# Nanobody mutations against a PemK/MazF family toxin

The target is a bacterial type II toxin-antitoxin system toxin of the PemK/MazF family.

Target sequence: MLIKRGGVVRVYFPNSDLISSKRRPALVVQADNLATGLPQVLLALITSNLNRANHSSRVFIKLNTDEGRASGLRTDSIIMTDNIVTVLETEIDSIFGRLPDMQAVNDALRHSFGLNEAVEDFENGKSN

Starting nanobody, numbered sequentially like the target: QVQLQESGGGLVQAGGSLRLSCAASGYTSSIAVIGWYRQAPGKEREFVAAIQSSGSTDYADSVKGRFTISRDNAKNTVYLQMNSLKPEDTAVYYCAALLYDDYDFDYWGQGTQVTVSS

Predicted structure:
């Protein structure tokens, strides 16, 4: 199974009860050819709970769009770039779609990791 | 745990109408999508229509304009209004539920027969 950035995957993930698990959707956000030597993959979790929308760390995927159809998702969904996990490759059950344009996700990742802010050069000299 | 029960199937003449109901019980607050699927004898189960918890709907091309999916939130019931029925719509109709944050439709009703005579 070839796991590439922008792949939409079905992954085994334990439920919060730590006893049961489900196969949930996630987005591959790891750079291609990262070559860490570890059999693991960085993922952003995807939720169908739309109450989690409306934040710069989140990307809404509407199912009835070209992007939604390419993703293989089965409901309107939120990519949560503030919810990043590392999983073993063996925990990825299948690749069921792809996000053809990663720009919104890249922007959200930069926000979540504090990588968008320009350095402020106005002095705040003795302000507290 | 979610349980689904279909009702409203039957025999109808071509051009007629039926309304199917899918009553959900159990842990219904966890349901993200209710969908309708159908299976004719000797054929694979196929998608018919779905409604998301948001109210967004989707339809197979073969039923667009003839079938309407809707939901009564107070009754935890999803309806499939089937108009302008054709013999090709003859099948067992199943409702299925997709829970939040799941990928697989894991909950299915037992099905209700729809037979459209010419």
């Amino acid at each position: 199974m070839l796991i590439k950035r922008g792949g939409v995957v079905r992954v085994y993930f334990p439920n919060s009860d730590l006893i049961s698990s489900k196969r949930r959707p996630a987005l591959v956000v790891q750079a291609d050819n990262l070559a860490t030597g570890l059999p693991q993959v960085l993922l952003a979790l995807i939720t169908s709970n739309l109450n989690r929308a409306n934040h710069s760390s989140r990307v809404f995927i509407k199912l009835n769009t070209d992007e939604g159809r390419a993703s293989g998702l089965r409901t309107d969904s939120i990519i949560m770039t503030d919810n990043i996990v590392t999983v073993l490759e063996t925990e990825i059950d299948s690749i069921f779609g792809r996000l053809p344009d990663m720009q919104a996700v890249n922007d959200a990742l930069r926000h979540s990791f504090g990588l968008n802010e320009a350095v402020e050069d106005f002095e705040n000299g003795k302000s507290n | 745990q979610v349980q689904l029960q279909e009702s409203g199937g039957g025999l109808v003449q071509a051009g007629g109408s039926l309304r199917l109901s899918c009553a959900a019980s159990g842990y219904t607050s966890s349901i993200a999508v209710i969908g309708w699927y159908r299976q004719a004898p000797g054929k694979e189960r196929e998608f018919v229509a779905a409604i998301q918890s948001s109210g967004s709907t989707d339809y197979a091309d073969s039923v667009k304009g003839r079938f309407t999916i809707s939901r009564d939130n107070a009754k935890n019931t999803v309806y499939l209004q089937m108009n302008s029925l054709k013999p090709e719509d003859t099948a067992v109709y199943y409702c299925a539920a997709l829970l939040y944050d799941d990928y697989d439709f894991d909950y299915w009703g037992q099905g209700t027969q729809v037979t459209v005579s010419s």

All structures and binding effects here come from computational prediction, not laboratory measurement.

## The CDR loops and their surroundings

What does T28→I do in the nanobody's CDR1?

Result: Predicted binding is about the same, so the starting sequence remains the working design. Neither side chain makes steady contact with the target, which probably leaves the extra hydrophobicity unused.

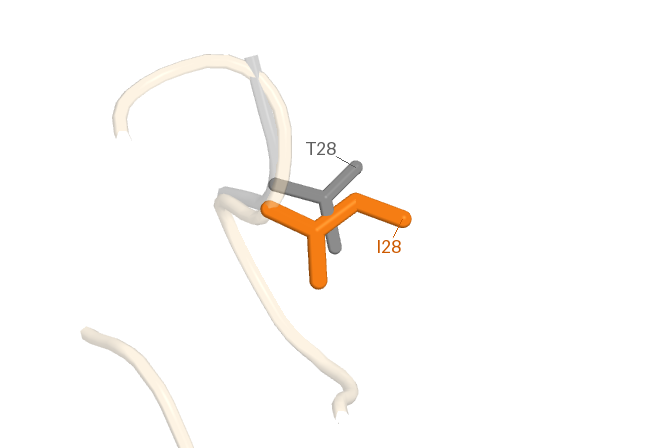
T28→I, with no target residue near enough to draw; close-ups show old side chains in gray, new ones in orange and target residues in blue. Dashes in these pictures mark polar contacts in a single prediction; only those that persist from model to model count as bonds in the text.

How do Q52→D in CDR2 and L98→V in CDR3 fare together?

Result: The candidate comes out far behind in the prediction and is dropped. Q52 rests against target T75 and D76, hydrogen bonding to T75 and the D76 backbone, while L98 grazes target R74. The mutant has no reliable placement. Aspartate might repel D76, but neither mutation can be blamed separately.

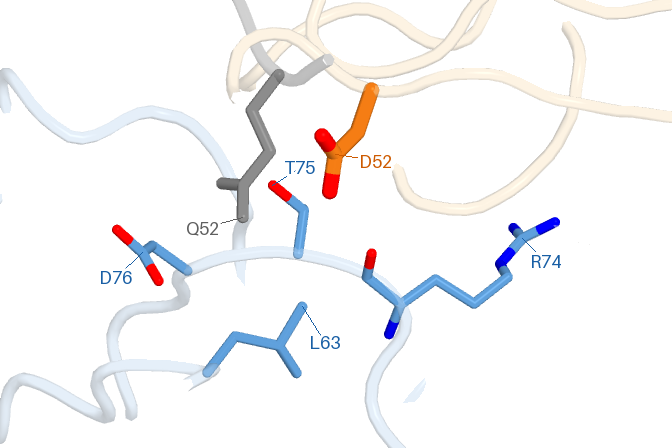
Q52→D with target L63, R74, T75 and D76.

What follows from D106→W in CDR3?

Result: A much weaker binder is expected, and the mutation is rejected. D106 has no steady target contact, yet with tryptophan the complex cannot be modelled confidently. The contacts do not explain this, though added bulk or lost charge may matter.

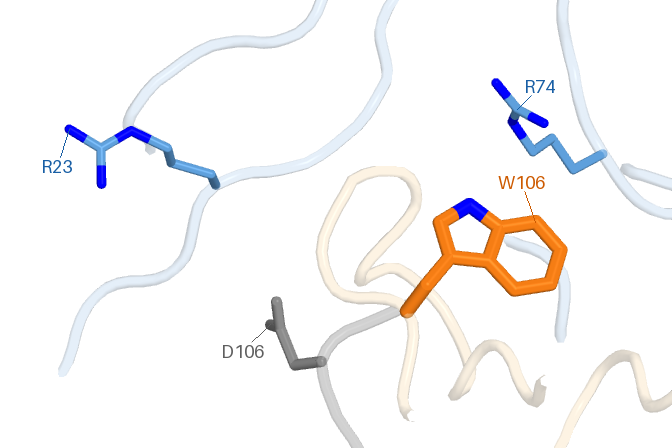
D106→W with target R23 and R74.

What about D58→Q in CDR2?

Result: This candidate is predicted to bind better and becomes the working design. D58 only brushes target N64, whereas the longer, neutral glutamine lies against target L63, plausibly a better match for that nonpolar residue. In CDR3, D101 gains a hydrogen bond to target S48 and D102 a salt bridge to target K22, while Y100 loses touch with target N49.

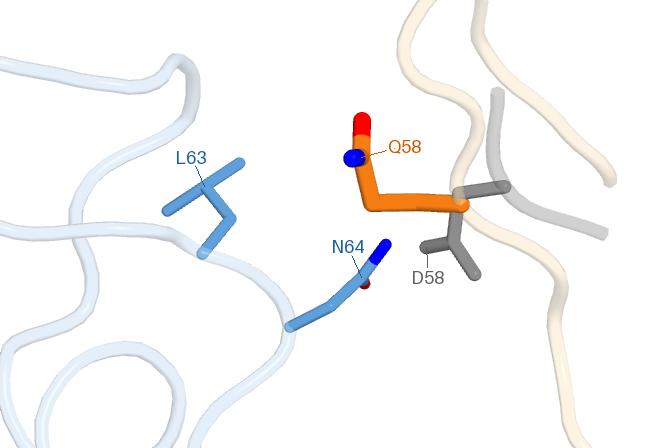
D58→Q with target L63 and N64.

## CDR3 along the target's basic surface

What happens when Y100→K is paired with D101→S?

Result: The pair falls far behind in the prediction and is discarded. Y100 leans on target S48, while D101 sits against target R24 and T47 and hydrogen bonds with T47 and S48. No dependable binding position emerges afterward. Making the loop more positive near target K22 and R24 could be responsible, though the individual effects are unresolved.

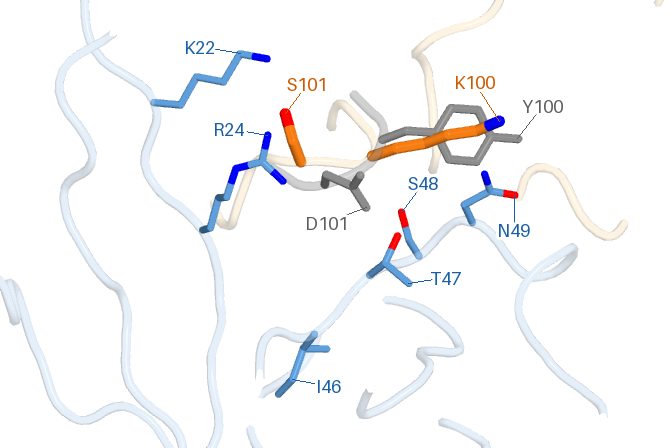
Y100→K and D101→S with target K22, R24, T47, S48 and N49.

How does Y100→H compare?

Result: It comes out level in the prediction, so tyrosine stays. Histidine keeps the contact with target S48, adds a hydrogen bond to it, and bonds through its backbone to target K22. Losing one D101 hydrogen bond to S48 and the D102 salt bridge to K22 may offset those gains.

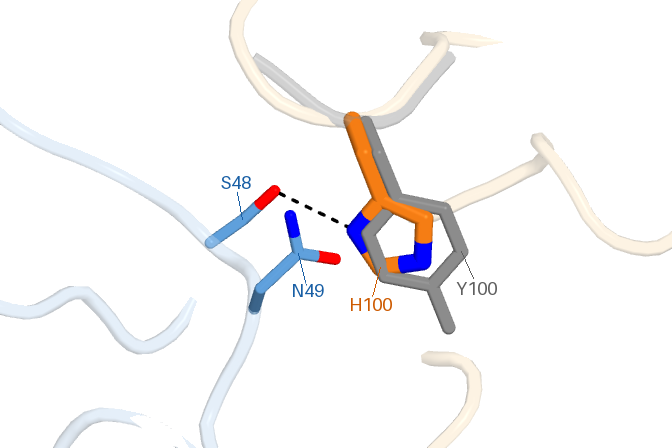
Y100→H with target S48 and N49.

What is the effect of adding a hydroxyl through F105→Y?

Result: The candidate is expected to be a stronger binder, and Y105 joins Q58 in the working design. Both rings lie against target R74, a common pairing for arginine. Nanobody D104 gains packing with target R23, while the D101 and D102 bonds that arrived with Q58 disappear. The hydroxyl shows no new hydrogen bond, so the contacts leave the gain largely unexplained.

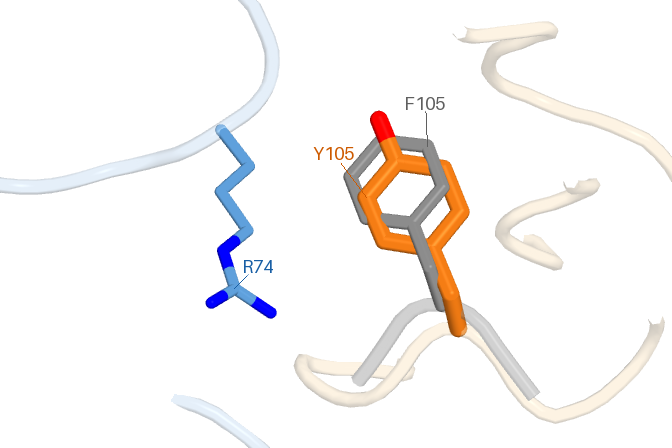
F105→Y with target R74.

Does exchanging one isomer for another, L98→I, matter?

Result: Predicted binding is far worse, and leucine stays. L98 only skims target R74, but the isoleucine candidate cannot be placed with confidence. Branching nearer the backbone may disturb the base of CDR3, which would also fit the earlier candidate containing valine.

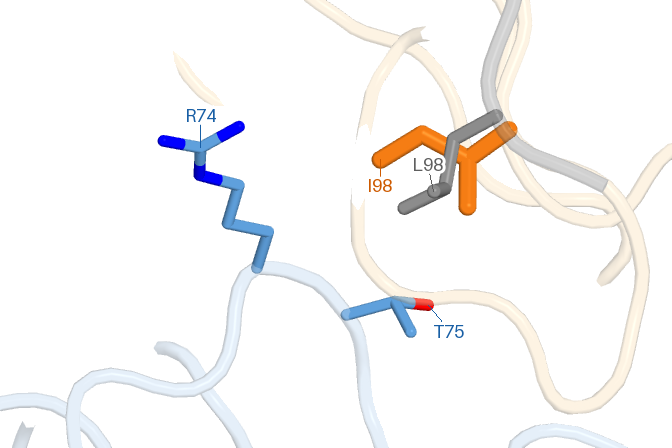
L98→I with target R74 and T75.

How does V33→A in CDR1 combine with Y103→P in CDR3?

Result: Together they come out ahead in the prediction, and both enter the working design. Alanine gives up valine's contact with target T75. Y103 lay against target R10, R74 and F96 and made hydrogen bonds involving R23, G72 and R74. Proline loses those bonds but nestles among target R10, R23, R24, P25 and F96.

Nanobody L98 now meets R74 and T75, and D101 forms a salt bridge with R24, although D104 loses its packing with R23. A compact, rigid proline may seat the loop more closely, but the credit belongs to the pair.

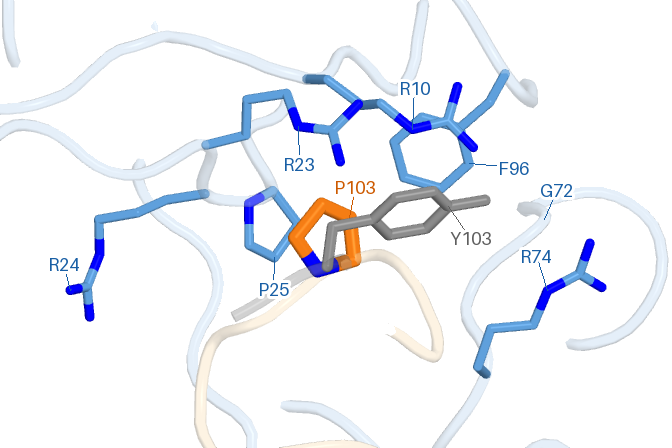
Y103→P with target R10, R23, R24, P25, G72, R74 and F96.

What do Y100→H and D102→S do in this reshaped interface?

Result: The candidate is predicted to bind about as well and is not adopted. Y100 has a backbone hydrogen bond to target K22 and rests on target S48; histidine instead hydrogen bonds to S48. Serine trades D102's contact with K22 for faint contact with target R23 and P25. These positions appear to tolerate some variation.

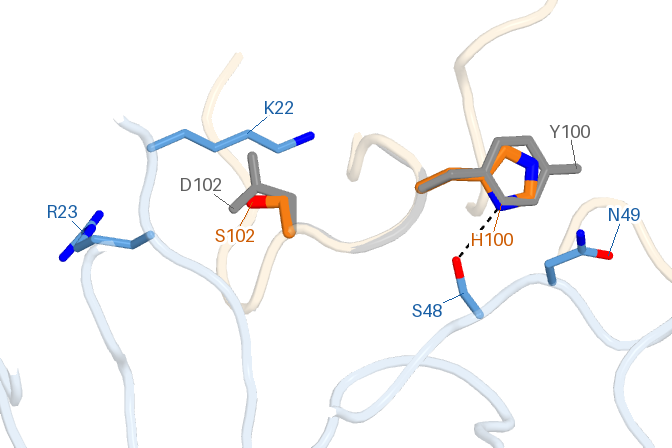
Y100→H and D102→S with target K22, R23, S48 and N49.

Where does D101→Q leave the design?

Result: It is expected to be a much weaker binder, so aspartate is retained. Glutamine still touches target R24 and T47, and its backbone still bonds to target S48. However, the R24 salt bridge and the hydrogen bonds to T47 and the S48 backbone vanish. The short, charged side chain seems to matter more than the regained links from Y100 to target N49 and D102 to target K22.

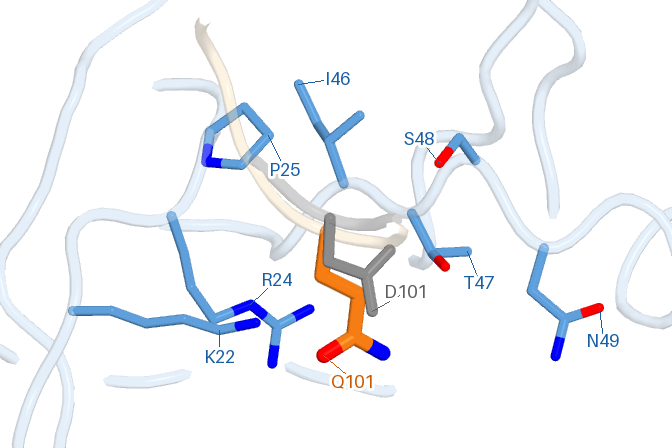
D101→Q with target K22, R24, T47, S48 and N49.

## CDR2 beside the target's loops

How does an aromatic ring fare in Q58→Y?

Result: The prediction puts it behind, and Q58 stays. Tyrosine keeps glutamine's contact with target L63, adds target N64 and hydrogen bonds to target D76. Elsewhere, Y100 gains contact with target N49 and D104 loses packing with target R10. The ring may shift the nanobody unfavorably despite its extra contacts.

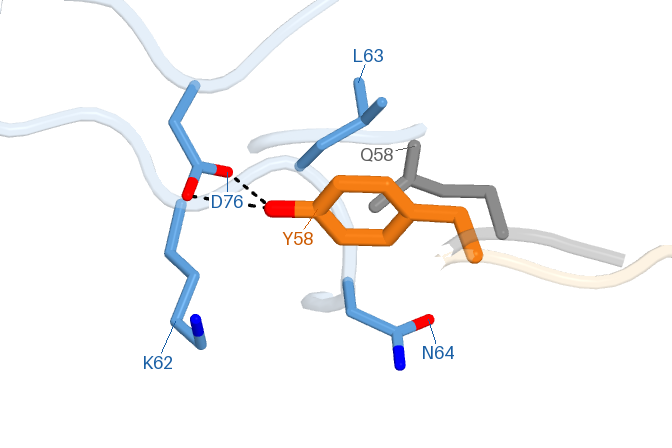
Q58→Y with target K62, L63, N64 and D76.

What does Q52→L change?

Result: Binding is predicted to be far worse, and the candidate is set aside. Its position on the target becomes uncertain. Leucine cannot reproduce glutamine's hydrogen bonds to target T75 and the D76 backbone. This suggests a need for the amide, which the earlier aspartate also lacks.

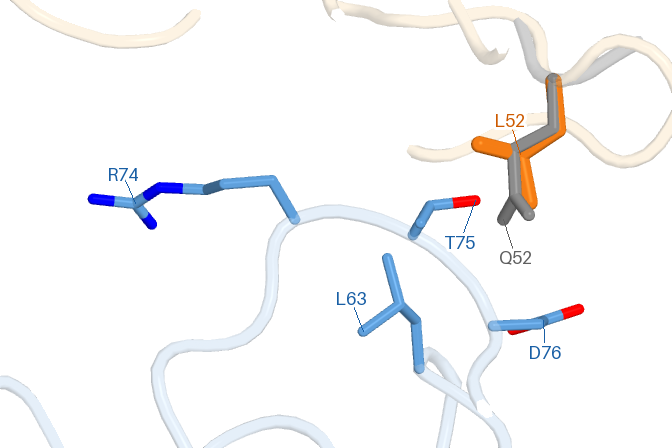
Q52→L, overlaid on the earlier design's pose, with target L63, R74, T75 and D76.

And S56→K?

Result: This mutation comes out far behind in the prediction and is not kept. Serine lightly touches target N64 and D76, while lysine yields no trustworthy complex. Although D76 offers an opposite charge, the long side chain may not fit, or may be repelled by target K62.

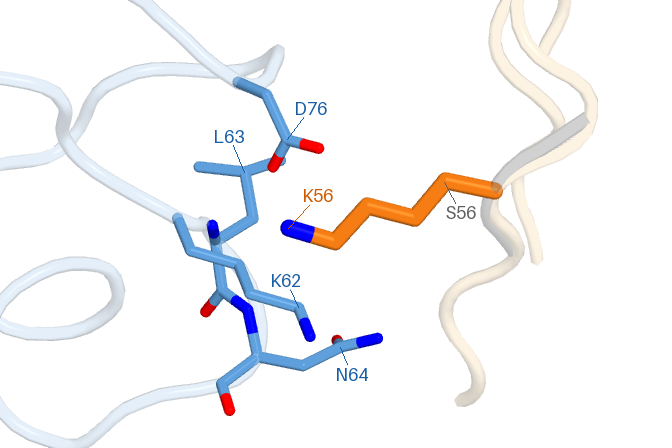
S56→K, overlaid on the earlier design's pose, with target K62, L63, N64 and D76.

## CDR3 beside the target's arginines

What comes of D104→Q?

Result: The candidate is predicted to bind much worse, so D104 remains. Aspartate forms salt bridges with target R10 and R23. Glutamine still lies against R10 and hydrogen bonds to it, but loses both bridges, suggesting that polarity cannot replace charge here.

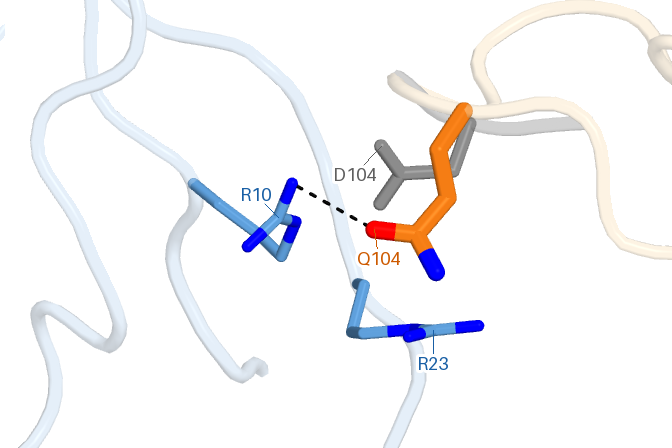
D104→Q with target R10 and R23.

How does introducing a charge with L98→D turn out?

Result: A far weaker binder is expected, and L98 is kept. Leucine rests against target R74 and T75; with aspartate, no convincing arrangement is found despite the nearby arginine. Alongside the isoleucine result, this suggests that the site depends on leucine's particular nonpolar shape.

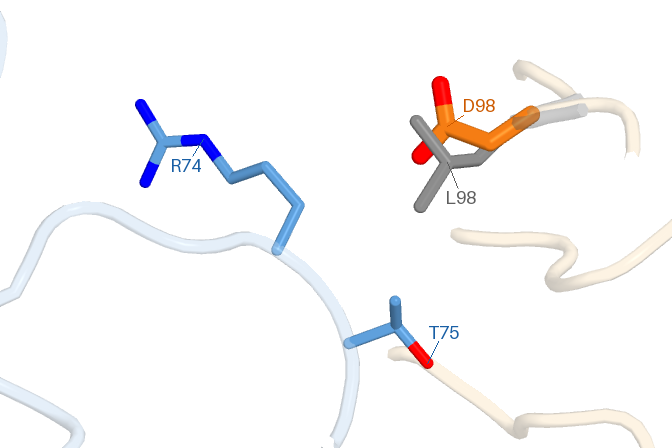
L98→D, overlaid on the earlier design's pose, with target R74 and T75.

## What the target wants from a binder

The best design carries V33→A, D58→Q, Y103→P and F105→Y. It has a confidently modelled interface and is predicted to bind far better than the starting nanobody.

Final sequence: QVQLQESGGGLVQAGGSLRLSCAASGYTSSIAAIGWYRQAPGKEREFVAAIQSSGSTQYADSVKGRFTISRDNAKNTVYLQMNSLKPEDTAVYYCAALLYDDPDYDYWGQGTQVTVSS

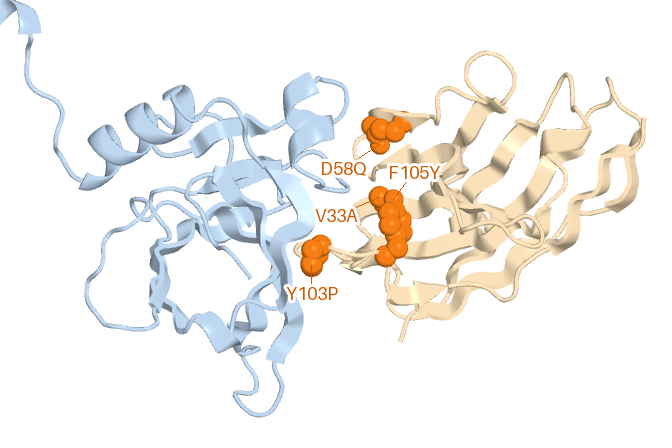
The final complex, with the target pale blue, the nanobody pale orange and side chains that differ from the start as orange spheres.

The predictions favor an acidic CDR3 against the target's basic surface. Nanobody D101 pairs with target R24 and bonds to T47 and S48, D104 bridges target R10 and R23, and D106 also pairs with R23 in the final model. Proline at 103, tested only with alanine at 33, fits beside target P25 and F96. Leucine at 98 and tyrosine at 105 cover target R74.

In CDR2, the predictions favor glutamine at 52 for hydrogen bonding to target T75 and D76, and glutamine at 58 against target L63, with the T57 backbone bonding to target N64. Nanobody positions 28, 100 and 102 appear more forgiving.

The changes to avoid, according to these predictions, are neutralizing D101 or D104, replacing Q52 or L98, and placing lysine at 56, tyrosine at 58 or tryptophan at 106.